# Designing a minibinder for an archaeal NYN domain-containing protein

Target sequence: MERVIVFIDNSNIFKGFRKYNIKADYEKLKNFIVRSRELEAIFLYEGAVYPMSPEKKKWYKELTIRSGYIIRTSFDKIASNVATEKKVDINIAIDIISLAYENAYDTAVLLSGDGDFVPVVKKVKELNKNMEIWAFRYSLANTLKDELNPKNLFYLDDILNKIEIS

Starting binder sequence: MLPKDYSVEPGPYNIYVKKDEKTLVELRENVSAKRMLEIVKELAEKYKDDPDGLIIIENGSESDQ

Backbone model:
Amino acid sequence: MERVIVFIDNSNIFKGFRKYNIKADYEKLKNFIVRSRELEAIFLYEGAVYPMSPEKKKWYKELTIRSGYIIRTSFDKIASNVATEKKVDINIAIDIISLAYENAYDTAVLLSGDGDFVPVVKKVKELNKNMEIWAFRYSLANTLKDELNPKNLFYLDDILNKIEIS
Amino acid sequence: MLPKDYSVEPGPYNIYVKKDEKTLVELRENVSAKRMLEIVKELAEKYKDDPDGLIIIENGSESDQ
Repeated sequence: MERVIVFIDNSNIFKGFRKYNIKADYEKLKNFIVRSRELEAIFLYEGAVYPMSPEKKKWYKELTIRSGYIIRTSFDKIASNVATEKKVDINIAIDIISLAYENAYDTAVLLSGDGDFVPVVKKVKELNKNMEIWAFRYSLANTLKDELNPKNLFYLDDILNKIEIS
Repeated sequence: MLPKDYSVEPGPYNIYVKKDEKTLVELRENVSAKRMLEIVKELAEKYKDDPDGLIIIENGSESDQ
């Protein structure tokens, strides 16, 4: 059975949900992406502001308990939002590549359209692992699109009504 | 034979559970990426009923910030 790990660049994806005025159900999102494959792990990446609000803590706990998300936040004491987002992207890349070297997955599923991930896609292919990308069309970098076989690229635009909170 | 030890440098993983900004109740340092997955799953189950028990994953050098 194909082993997958899902990596969600949540700042990228959340901007898309806001653009389309969608409140996403992250359990439905997980299930639609994974389908019948074996989910080894699902990561959610975003910047954190400390102290973390009780509402944010509750949301993360719900994602973890109900849907099995591993929350990876990045914090920088000096942080601007830009510095925090760069650290988030670095953590995504480190995790994808480290887990590939340790043979933790057959397919990495990345939810992001950010062209900064082109070197990551290239490295995953070098390590004989599959890379699958889910992105919104408006934010998908042409350089990232050009790096992928079309069969490994999926559009979140096409599934909004399937992952919306009822 | 391909040199197995020539890897892209994965950061060493440190995993914490904090109940508030000063209360550290779990610490696992310098673990591999695969071990990190195992530990995070274990701690998620252990602290599933504790709304303040948040699992934090960091690379080792970044914890000194």

All structures and binding changes here are computed predictions, and none is confirmed by measurement.

## Design 1

The binder changes K to H at position 34 and L to V at position 54. Helix residue K34 contacts target E102 and A104, while strand residue L54 rests on target M52 and K57. Predicted binding is about unchanged, and the parent sequence stays. H34 keeps the backbone hydrogen bond to E102 and V54 still reaches K57, so the lost packing may be dispensable.

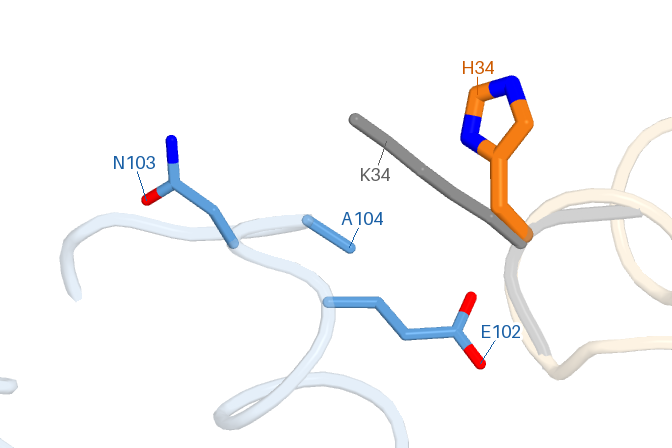
K to H at position 34 near target E102, N103 and A104, with the old side chain gray, the new one orange and target residues blue. Throughout, dashed lines are the polar contacts of just the one model drawn; the text counts only contacts that most of the models share.

## Design 2

The mutations are A to V at position 33, L to V at 54 and Q to L at 65. Helix residue A33 sits against target S98 and L99, its backbone bonded to E102. L54 touches target M52 and K57, and Q65 grazes F75. This is a much poorer predicted binder. The pose shifts, breaking backbone hydrogen bonds to target E102 and K61. Since V54 was tolerated before and Q65 contributes little contact, crowding by V33 is a plausible cause.

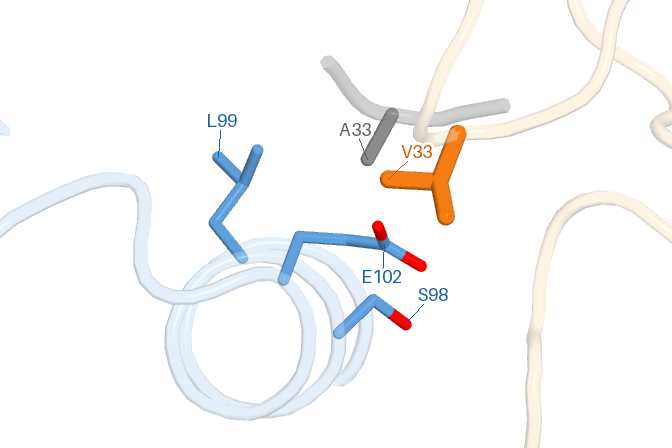
A to V at position 33, with target S98, L99 and E102.

## Design 3

In the loops, S becomes A at position 32 and D becomes R at 50. S32 brushes target E102, and the D50 backbone bonds to target K61. A far poorer predicted binder results, with no reliable pose. Arginine might repel K61, though neither mutation is tested alone.

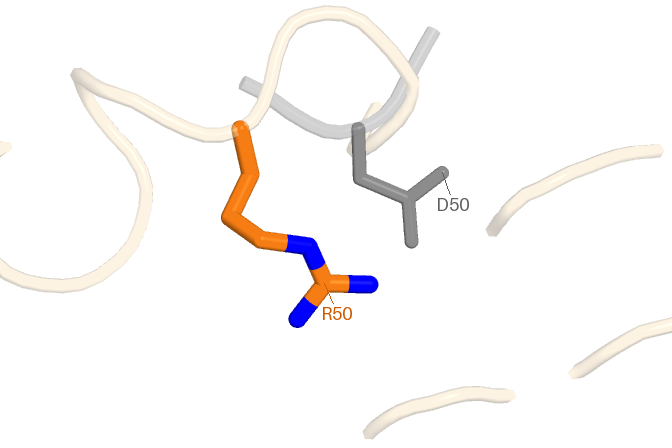
D to R at position 50, with no target residue near enough to show.

## Design 4

Y changes to K at position 13, and A to K at 33. Strand residue Y13 packs and hydrogen-bonds with target D95, while A33 meets target S98 and L99. The design is a much poorer predicted binder and has no dependable placement. Losing the ring or squeezing lysine into alanine's space could each be responsible.

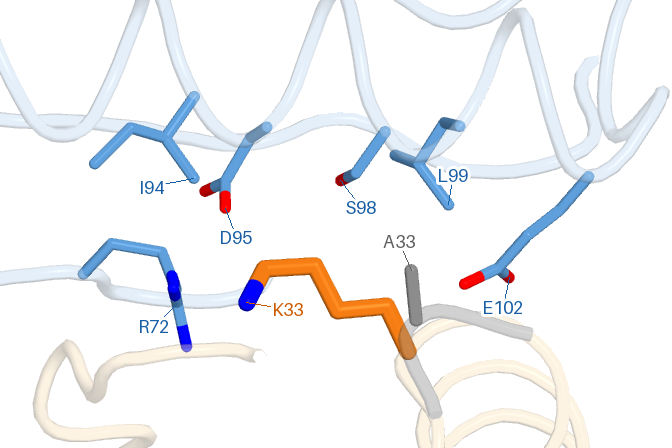
A to K at position 33, with target residues including S98, L99 and E102.

## Design 5

Two loop mutations follow, V to I at position 8 and G to L at 53. V8 has no stable contact, and the G53 backbone bonds to target K61. The result is a comparable predicted binder and is not kept. I8 skims target Y101, and L53 skims K61. A new backbone bond from binder K19 to target K57 may offset the lost one.

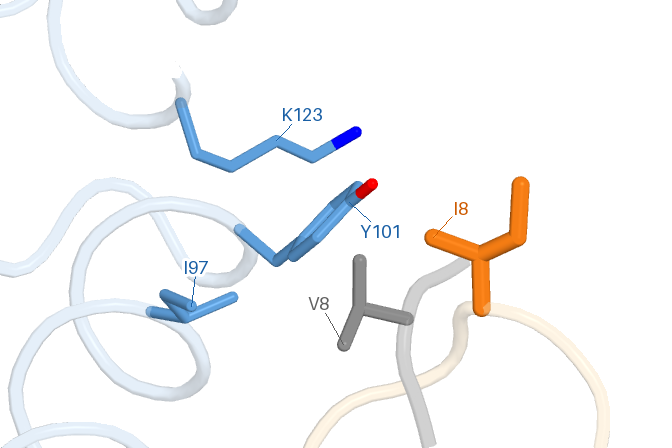
V to I at position 8, with target I97, Y101 and K123.

## Design 6

Within one strand, I becomes Y at position 56 and N becomes E at 59. I56 lacks steady contacts, whereas N59 hydrogen-bonds to target N91. Predicted binding hardly moves, so the parent sequence stands. Y56 makes only glancing contact. E59 packs against target I94 and forms a salt bridge with R72, but repulsion from nearby D95 may cancel the benefit.

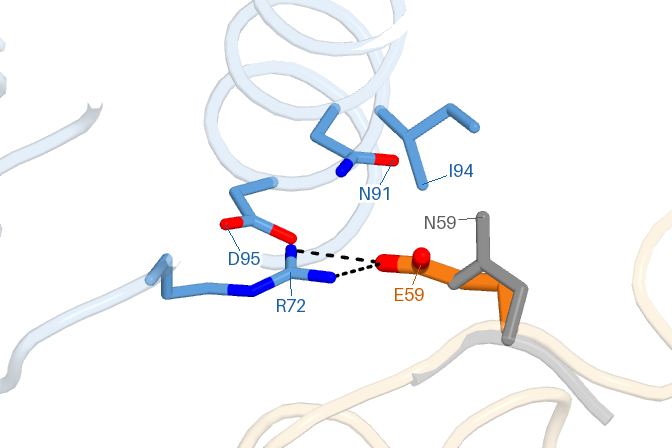
N to E at position 59, with target R72, N91, I94 and D95.

## Design 7

Here Y becomes Q at position 13, beside target D95, and A becomes V at 33, against target S98 and L99. This too is a far poorer predicted binder, without a credible pose. The recurrence of V33 adds to the suspicion of crowding, although the missing tyrosine may also matter.

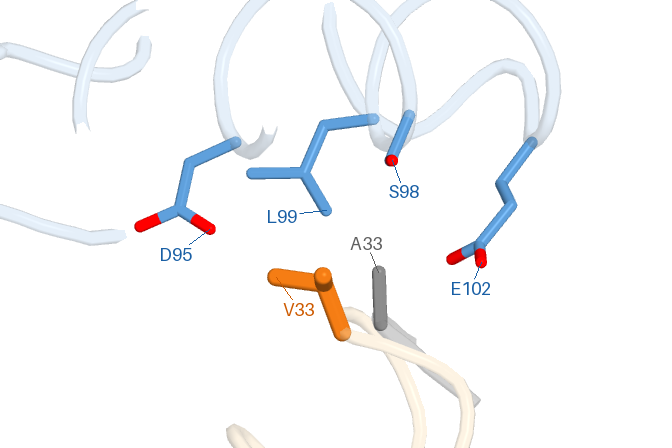
A to V at position 33, with target D95, S98, L99 and E102.

## Design 8

P changes to F at position 3, and G to S at 11. Neither original loop residue holds a target contact. The design is a better predicted binder and becomes the parent sequence. Binder N59 gains packing against target I94, but neither new residue touches the target consistently, so the contacts leave the gain largely unexplained.

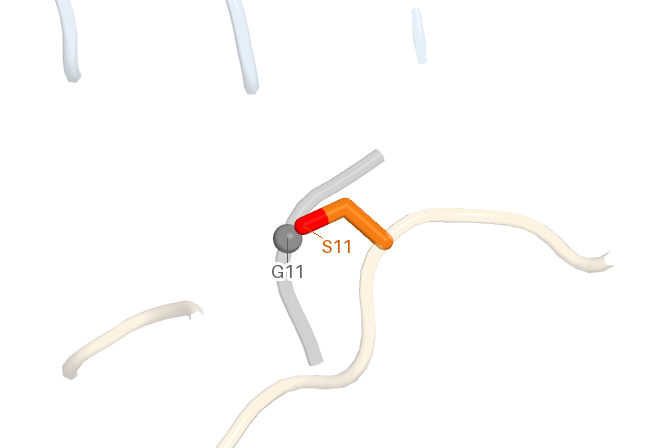
G to S at position 11, with no target residue close enough to appear.

## Design 9

The mutations are A to L at position 33, I to K at 57 and N to D at 59. A33 adjoins target S98 and L99. Strand residue I57 packs on target R72 and bonds to it through its backbone, while N59 contacts target R72 and I94. Out comes a much poorer predicted binder, with no trustworthy pose. Bulk at 33 and charges near like-charged target residues, R72 and D95, are all possible causes.

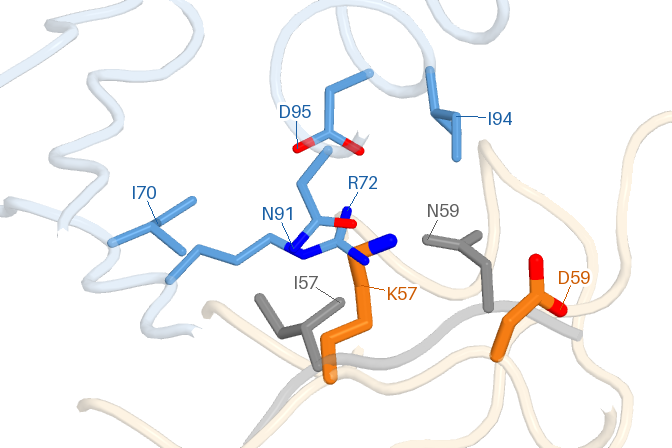
I to K at position 57 and N to D at 59, overlaid on the earlier pose, with target I70, R72, N91, I94 and D95.

## Design 10

V becomes D at position 8, and K becomes P at 19. Neither has a steady target contact in the parent sequence. This pair gives a poorer predicted binder. D8 finds no partner, P19 makes a backbone bond to target K57, and binder Y13 loses packing against target S98. Proline may distort its strand, but that is unproven.

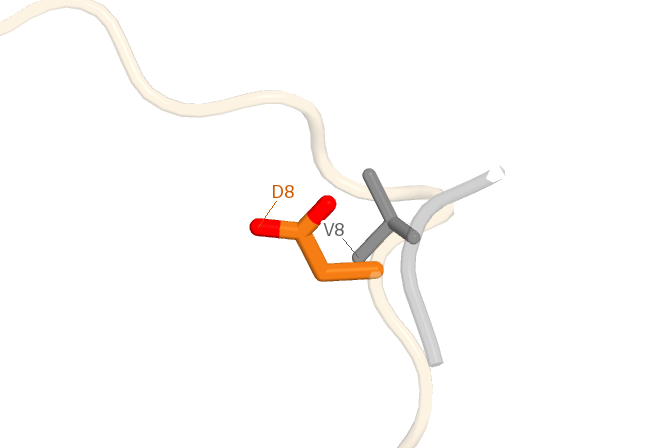
V to D at position 8, with no target residue within drawing range.

## Design 11

A changes to E at position 33, I to M at 57 and E to L at 58. A33 lies against target S98, L99 and E102; I57 engages target R72, which E58 only grazes. The variant is a far poorer predicted binder, and its placement is uncertain. Glutamate may both crowd the site and repel E102, though the strand mutations could contribute.

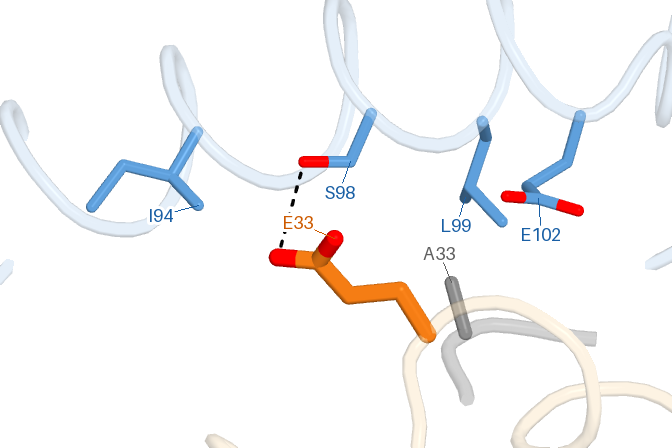
A to E at position 33, with target I94, S98, L99 and E102.

## Design 12

The binder changes E to K at position 9, I to V at 15 and L to I at 37. Of these, only helix residue L37 has steady contacts, with target A41, F43 and L99. A better predicted binder emerges, and all three mutations carry forward. I37 keeps those partners and adds target I70, while K9 and V15 stay unengaged. Isoleucine's branching may suit this hydrophobic patch, although its effect is not isolated.

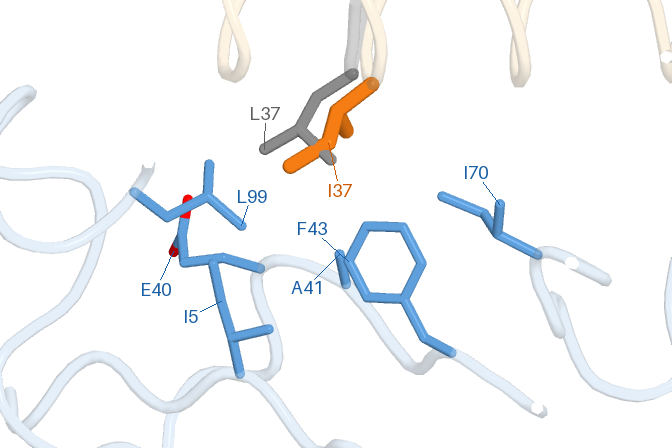
L to I at position 37, with target residues including A41, F43, I70 and L99.

## Design 13

S becomes L at position 7, and V becomes D at 8. Neither loop residue has a lasting target contact beforehand. The design is a better predicted binder and replaces the parent sequence. L7 packs against target I97, V120 and K123, D8 forms a salt bridge with K123, and both backbones bond to target Y101. Binder L2 and F3 also settle onto target I90. Because D8 found no partner in design 10, L7 may anchor the loop so that the salt bridge can form.

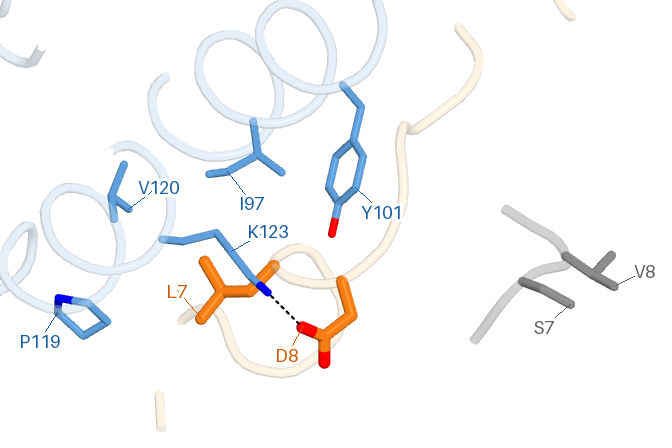
S to L at position 7 and V to D at 8, with the old binder overlaid on the new pose beside target I97, Y101, P119, V120 and K123.

## Design 14

D changes to I at position 8, and Y to F at 13. D8 bonds to target Y101 and K123, while Y13 packs against target I94, D95 and S98 and hydrogen-bonds to D95. This is a poorer predicted binder. I8 disengages, and binder L2 and F3 leave target I90. F13 retains its packing but lacks the hydroxyl for D95. Either polar loss could explain the decline.

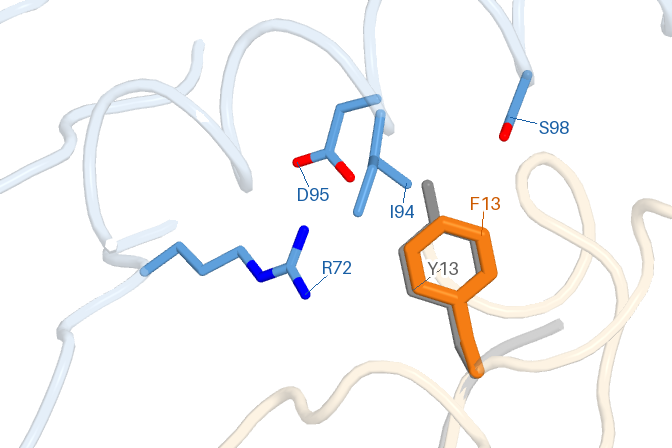
Y to F at position 13, with target R72, I94, D95 and S98.

## Design 15

The mutations are D to I at position 8, K to E at 9 and I to T at 57. D8 holds target Y101 and K123, K9 brushes target I97 and Y101, and I57 lies against target R72. A much poorer predicted binder follows, in a shifted pose. T57 hydrogen-bonds to the backbone of target I71 but no longer packs on R72. I8 and E9 have no steady contacts, and binder L2 and F3 again leave target I90, suggesting that D8 helps secure this loop.

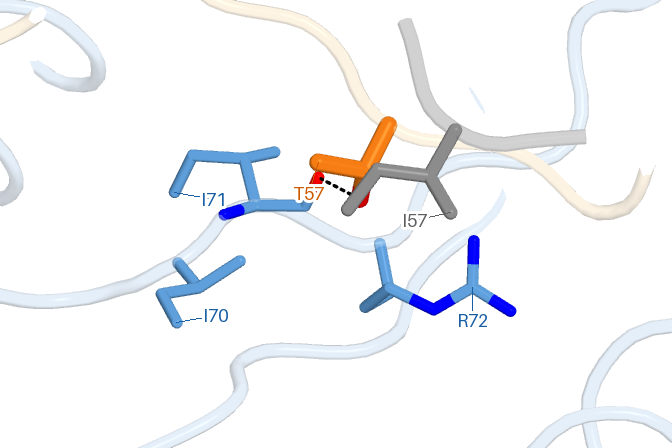
I to T at position 57, with target I70, I71 and R72.

## Design 16

L becomes D at position 2, Y becomes D at 47 and I becomes D at 57. L2 packs against target K86, I90 and D116, the Y47 backbone bonds to target K61, and I57 meets target R72. The result is a far poorer predicted binder, lacking a reliable pose. Short, charged aspartates probably cannot replace the nonpolar packing, and D2 may repel target D116.

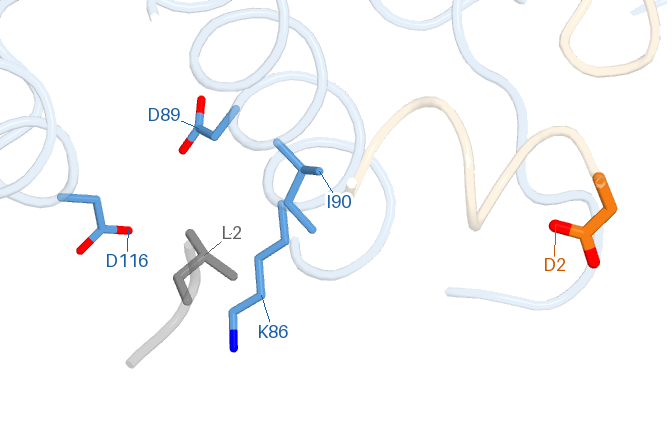
L to D at position 2, overlaid on the earlier pose, with target K86, D89, I90 and D116.

## Design 17

L changes to M at position 7, and I to L at 57. L7 contacts target I97, Y101, V120 and K123, and I57 contacts target R72. The variant is an equally good predicted binder, roughly, and the parent sequence stays. M7 trades target V120 for P119, while L57 still packs on R72 without the backbone bond. Similar size and hydrophobicity probably account for the tolerance.

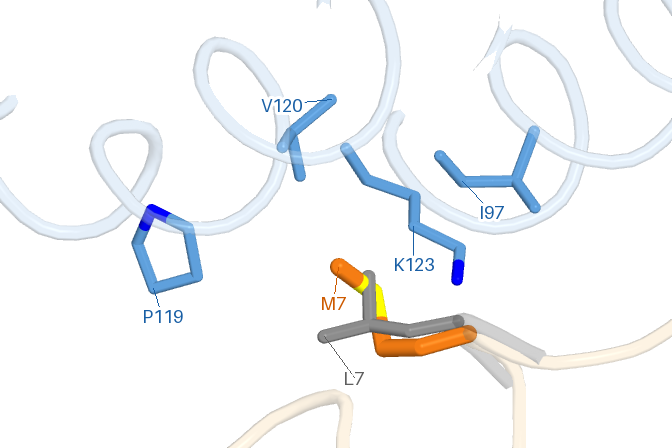
L to M at position 7, with target I97, P119, V120 and K123.

## What this target wants from a binder

The best sequence, design 13, combines the mutations from designs 8, 12 and 13 and is a far better predicted binder than the start, with a confidently modelled interface.

Final binder sequence: MLFKDYLDKPSPYNVYVKKDEKTLVELRENVSAKRMIEIVKELAEKYKDDPDGLIIIENGSESDQ

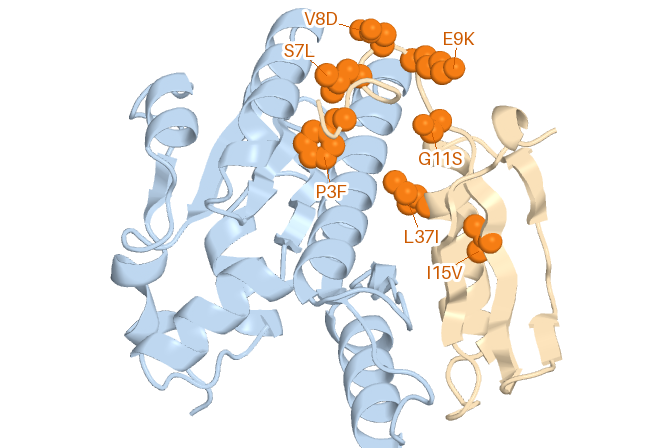
The final complex, with the target pale blue, the binder pale orange and side chains that differ from the start as orange spheres.

The predictions favor a hydrophobic N-terminal loop, with L2 and F3 around target I90 and leucine or methionine at position 7 against target I97. Alongside these, they favor D8 pairing with target K123 and Y13 bonding to target D95.

In the binder helix, they favor alanine at 33 against target S98 and L99, and isoleucine at 37 on the patch formed by target A41, F43, I70 and L99. On the strand, isoleucine or leucine at 57 suits target R72. Binder positions 34, 53, 54, 56 and 59 appear more forgiving.

The predictions argue against larger residues at 33, polar or charged residues at 57, and removing D8 once the loop is engaged. Every design combines mutations, so these individual preferences remain inferences.